Biochemist: The target is a minor capsid protein from unclassified Caudoviricetes, possibly just one domain of it: MAKTYSAVTTATASNIAFQIEVSNVGTISLERSINGTKWVTDRSIEDMFVFSNTAEFNVQGVVVGQKLRFVYENCTEVSFTVLQ

The starting minibinder is: DYRRIPMEVKFKTKAQRDNAADFVRKRAKKYDADAEIELSEVIEDGVKYWVLEAILEGEFPAVNN

The predicted pose of the binder on its target:
Amino acid sequence: MAKTYSAVTTATASNIAFQIEVSNVGTISLERSINGTKWVTDRSIEDMFVFSNTAEFNVQGVVVGQKLRFVYENCTEVSFTVLQ
Amino acid sequence: DYRRIPMEVKFKTKAQRDNAADFVRKRAKKYDADAEIELSEVIEDGVKYWVLEAILEGEFPAVNN
């Protein structure tokens, strides 16, 4: 199944909270980018299993202006909430 | 990190349940992890569901807590 992505978040703080609800069984990974075109996986959130549940992430060590997105494999985003 | 990941999910169709089971098996193989999978069917309030129960156990990448 093809990968899908969350909306891109541009950091306005060094700590960002996310709450993501998904359907189906799959994985969530976090990717970071400075330039918005080349993305690198954050190893602290890689292939995290999800199974029709809500996951919460507290992402730290973010630089203002840095871009973040979540990558979904085999699961579908139901809701996506950001708190900065 | 060594993790034990239990999951239980109900699906509205057999195809969706079987697809999810295949994904779990593929991901277990990717990490050389053990996968215990049980497939069943239940009726709740007159509605039939296809159920996936699984336990993945092995070495996985670090996860956010």

Where do they meet?

Structural biologist: Mostly on the target's strands. The binder's first helix lies over target Val25, Gly26, Thr27 and Phe49, with acidic Asp47 and Glu73 alongside. Its first strand reaches target Asn24, Phe49 and Phe51, and its C-terminal loop adds further contacts. These structures and every effect we discuss are computed predictions, untested by experiment.

Biochemist: What happens with histidine in place of Phe23, in the binder's helix?

Structural biologist: That is predicted to weaken binding greatly. Phe23 rests against target Val25, Gly26, Thr27, Phe49, Glu73 and Asn74, while the variant cannot be placed reliably. A smaller, polar ring probably covers this patch poorly.

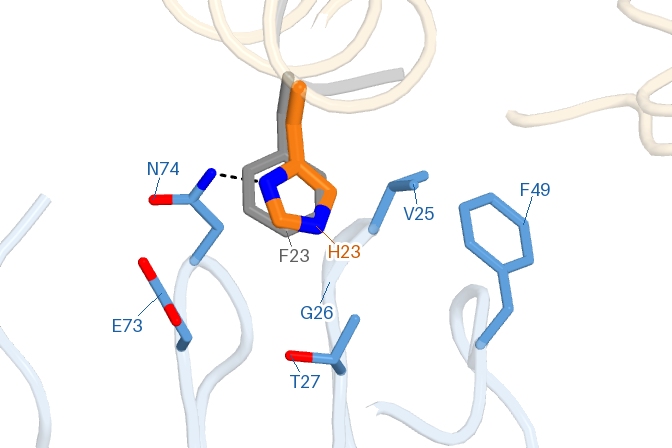
Histidine (orange) in place of binder Phe23 (gray), with target residues including Val25, Thr27 and Phe49 in blue. Only one of the repeated predictions is pictured each time, with dashes for its possible hydrogen bonds; the description keeps to bonds found in a majority of the models.

Biochemist: And tyrosine in place of Phe23?

Structural biologist: It is expected to reduce affinity. Tyrosine keeps the old contacts, touches target Met1 and hydrogen-bonds to target Thr27 and Glu73. Those bonds may not repay the cost of stripping water from its hydroxyl.

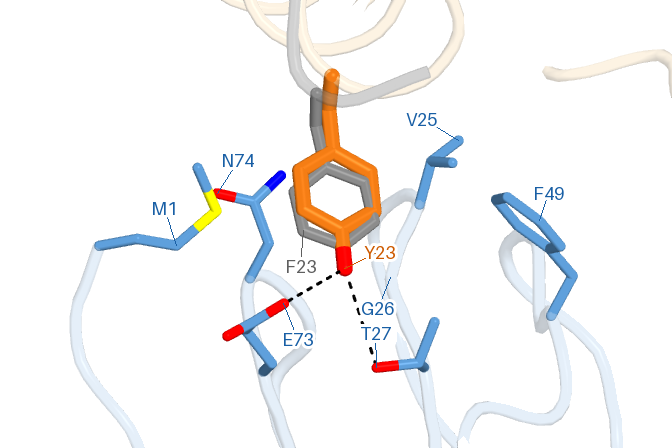
Tyrosine in place of binder Phe23, with target Met1, Thr27, Phe49 and Glu73.

Biochemist: What about glutamine in place of Asn64, in the terminal loop?

Structural biologist: Predicted affinity hardly changes. Asn64 makes a backbone hydrogen bond with target Ser44 and touches Ile45 and Phe57. Glutamine instead bonds to the target's Asp47 backbone and meets Phe49, apparently an even trade.

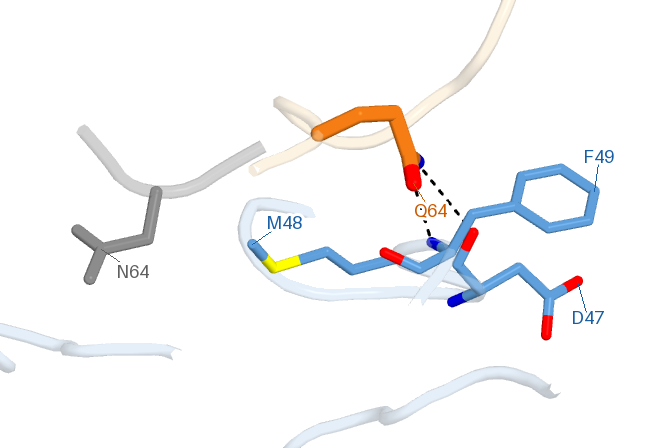
Glutamine in place of binder Asn64, with the old binder overlaid on the new pose beside target Asp47, Met48 and Phe49.

Biochemist: Aspartate in place of Phe11, on the first strand?

Structural biologist: This variant is less likely to bind, by the model. Phe11 leans on target Asn24, and with aspartate no dependable arrangement emerges. A short, charged group may be a poor substitute for the ring's broad surface.

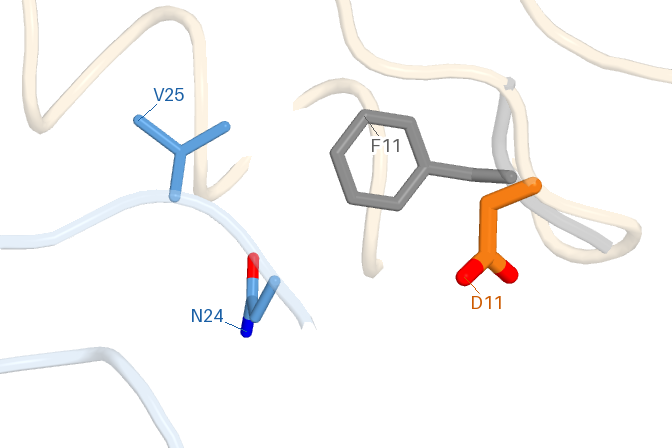
Aspartate in place of binder Phe11, overlaid on the earlier pose beside target Asn24 and Val25.

Biochemist: Methionine in place of Leu56, on the third strand?

Structural biologist: The swap is predicted to be harmless, without being a gain. Both side chains touch target Phe49, which seems to accept either hydrophobic partner.

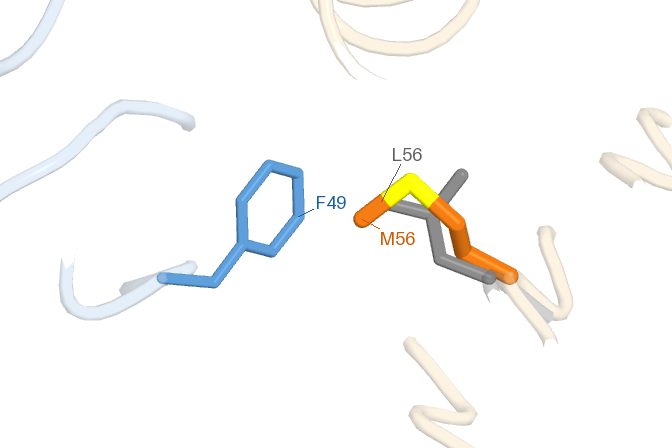
Methionine in place of binder Leu56, with target Phe49.

Biochemist: Back in the loop, how does leucine in place of Asn64 fare?

Structural biologist: It is expected to leave affinity much the same. The bond to target Ser44 survives, as it needs only backbone atoms, and so does contact with Ile45. Contact with target Phe57 goes, while binder Pro61 reaches target Glu46.

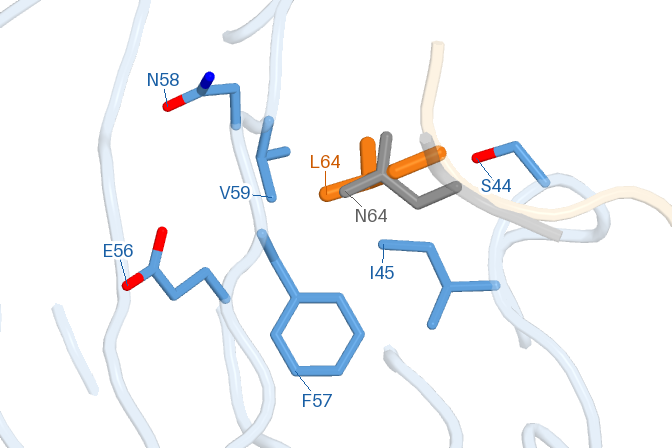
Leucine in place of binder Asn64, with target Ser44, Ile45 and Phe57.

Biochemist: And threonine in place of Phe23?

Structural biologist: That is predicted to be very harmful. The model finds no convincing placement, probably because a small, branched side chain cannot span target Val25 through to Phe49 as the ring does.

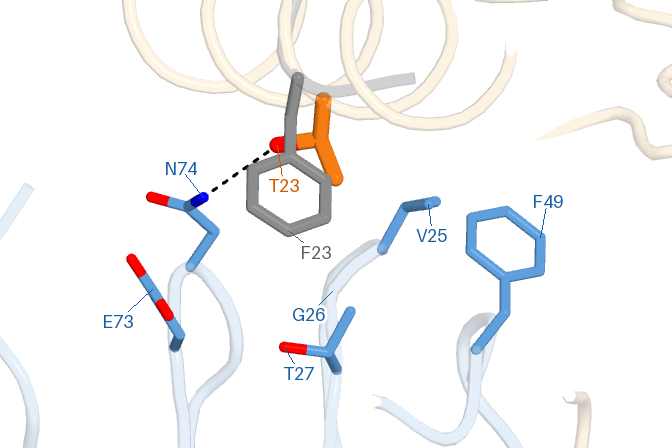
Threonine in place of binder Phe23, with target Val25, Gly26, Thr27 and Phe49.

Biochemist: One helical turn along, what about leucine in place of Arg27?

Structural biologist: By the model, it is about as likely to bind. Arginine's salt bridges to target Asp47 and Glu73 disappear, along with its hydrogen bond to Thr27. Leucine sits against target Thr27 and Phe49, and binder Lys26 pairs with target Glu73, which may compensate. The starting sequence remains the working design.

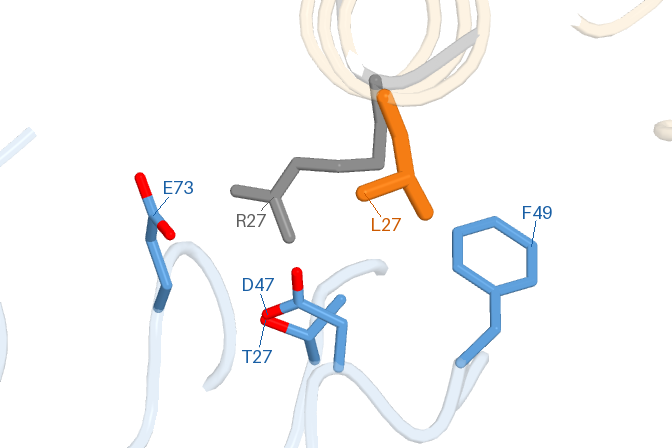
Leucine in place of binder Arg27, with target Thr27, Asp47, Phe49 and Glu73.

Biochemist: Histidine in place of Arg3, on the first strand?

Structural biologist: It is predicted to strengthen binding greatly, and joins the working design. Neither residue touches the target consistently, but the binder shifts. Its Ile5 gains target Phe51, its Met7 gains target Phe49, and its Arg27 bonds to the target's Asp47 backbone. Meanwhile binder Val9 leaves target Val25 and Phe51, and binder Asn19 loses its bond to target Asn74. The benefit seems indirect, and the contacts don't explain the shift.

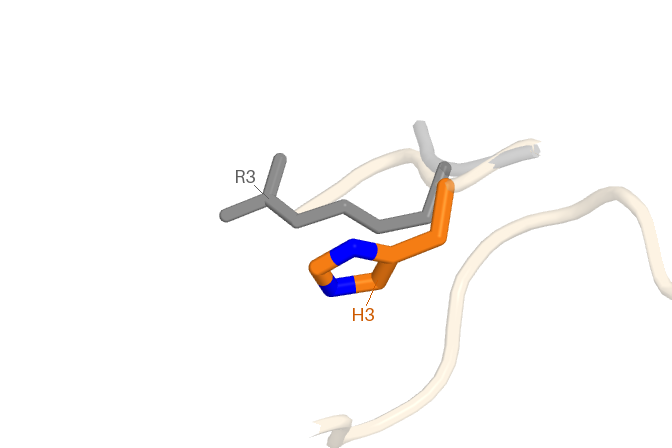
Histidine in place of binder Arg3, with the old binder overlaid on the new pose and no target residue near enough to draw.

Biochemist: From there, phenylalanine in place of Val24, in the helix?

Structural biologist: The variant is far less likely to bind, by the model. Valine only grazes target Val25 and Phe49, whereas the ring presses against Phe49. The extra bulk may crowd the helix against the target.

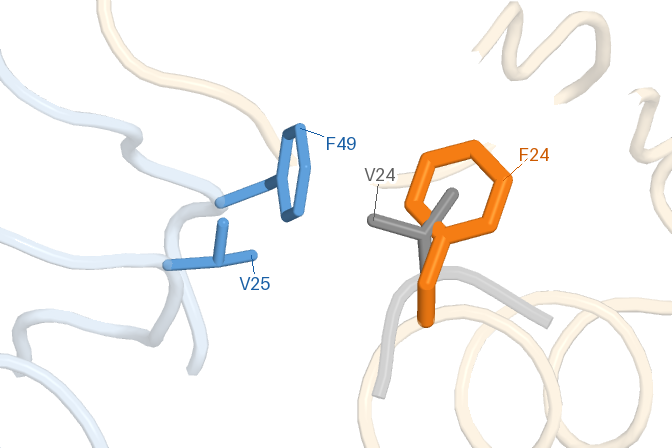
Phenylalanine in place of binder Val24, with target Val25 and Phe49.

Biochemist: Further along the helix, asparagine in place of Tyr31?

Structural biologist: That is expected to reduce affinity sharply. Tyrosine hydrogen-bonds to target Asp47, but asparagine makes no lasting contact, and binder Arg27 also loses its salt bridge to that aspartate. A large ring may help hold this region together.

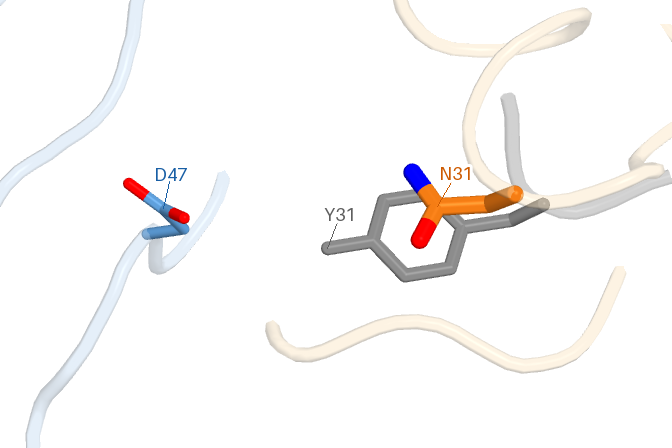
Asparagine in place of binder Tyr31, with target Asp47.

Biochemist: What does glutamate in place of Ile5 do on the first strand?

Structural biologist: It is predicted to be harmless, though it isn't kept. Isoleucine touches target Phe49 and Phe51, and glutamate retains only Phe51. Binder Val9 also returns to that ring, perhaps offsetting the loss.

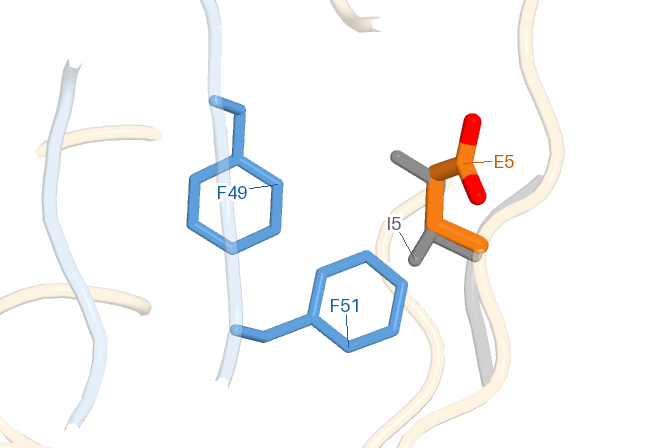
Glutamate in place of binder Ile5, with target Phe49 and Phe51.

Biochemist: And phenylalanine in place of Ile5?

Structural biologist: This swap is predicted to weaken binding. It meets the same target residues, Phe49 and Phe51, so the contacts leave the result unexplained.

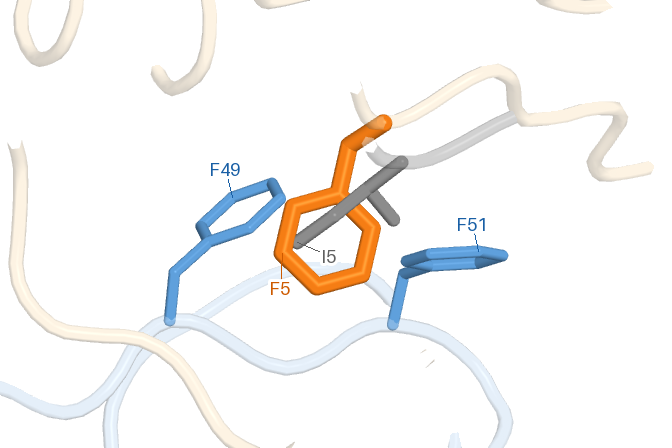
Phenylalanine in place of binder Ile5, with target Phe49 and Phe51.

Biochemist: What about phenylalanine in place of Arg27?

Structural biologist: It is expected to enhance affinity, and enters the working design alongside His3. Arginine's bonds to target Asp47 give way to a ring lying against target Thr27 and Phe49. Binder Val9, Phe23 and Tyr31 gain packing with target Phe51, Glu73 and Asp47 respectively, though binder Ile5 leaves target Phe49. A flat ring may fit better than leucine, but that variant lacks His3, so the comparison is imperfect.

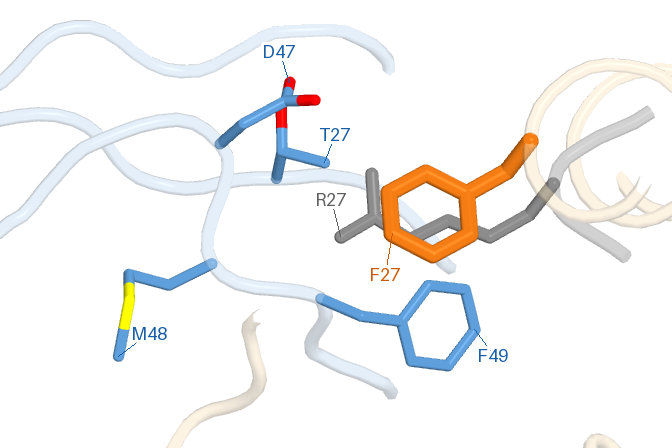
Phenylalanine in place of binder Arg27, with target Thr27, Asp47, Met48 and Phe49.

Biochemist: Proline in place of Ala62, in the terminal loop?

Structural biologist: That is predicted to be harmful. Alanine merely brushes target Met48 and Phe49. Proline settles on Met48, and some contacts form elsewhere, but binder Phe60 leaves target Phe49, while binder Pro61 loses both target Met48 and its backbone bond to Phe49. A second consecutive proline may stiffen the loop unfavorably.

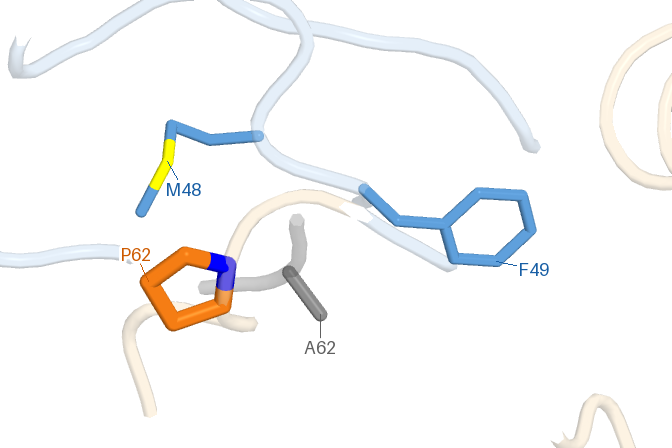
Proline in place of binder Ala62, with target Met48 and Phe49.

Biochemist: And phenylalanine in place of Tyr31?

Structural biologist: Predicted binding is about unchanged, so tyrosine stays. The hydrogen bond to target Asp47 is lost and the ring scarcely reaches it. Taken with the asparagine variant, this suggests that the ring matters more than the hydroxyl.

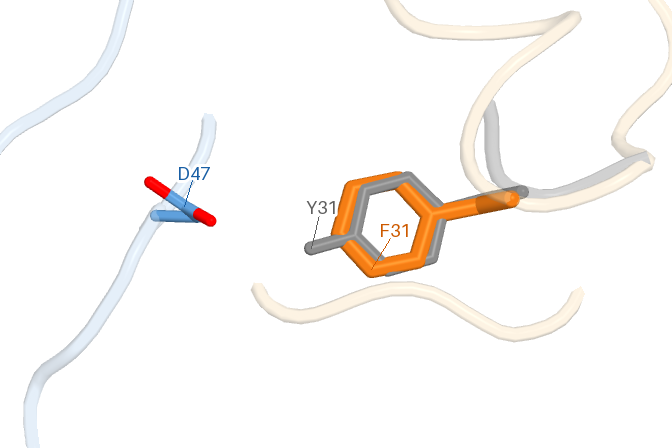
Phenylalanine in place of binder Tyr31, with target Asp47.

Biochemist: Which design is best overall?

Structural biologist: The one with histidine in place of Arg3 and phenylalanine in place of Arg27. By the model, it is far more likely to bind than the start, and its interface is confidently predicted. Its sequence is: DYHRIPMEVKFKTKAQRDNAADFVRKFAKKYDADAEIELSEVIEDGVKYWVLEAILEGEFPAVNN

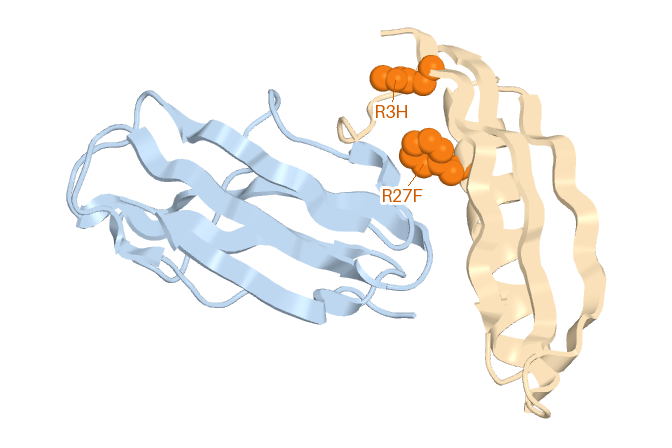
The final complex, with the target pale blue, the binder pale orange, and binder His3 and Phe27 as orange spheres.

Biochemist: So what does this target want from a binder?

Structural biologist: The predictions favor hydrophobic cover for its strands. Binder Phe23 and Phe27 lay plain aromatic rings over target Thr27 and Phe49, binder Met7, Leu56 and Phe60 also surround Phe49, and the first strand covers target Phe51. At the edges, they favor keeping binder Phe11 beside target Asn24, and an aromatic ring at binder position 31 near target Asp47, which pairs with binder Lys30. The loop's Pro61 and Val63 make backbone bonds to target Phe49, and binder His3 seems to help indirectly.

Binder positions 56 and 64 tolerate the swaps considered. The predictions argue against smaller or more polar residues at 23, aspartate at 11, asparagine at 31, phenylalanine at 5 or 24, and proline at 62.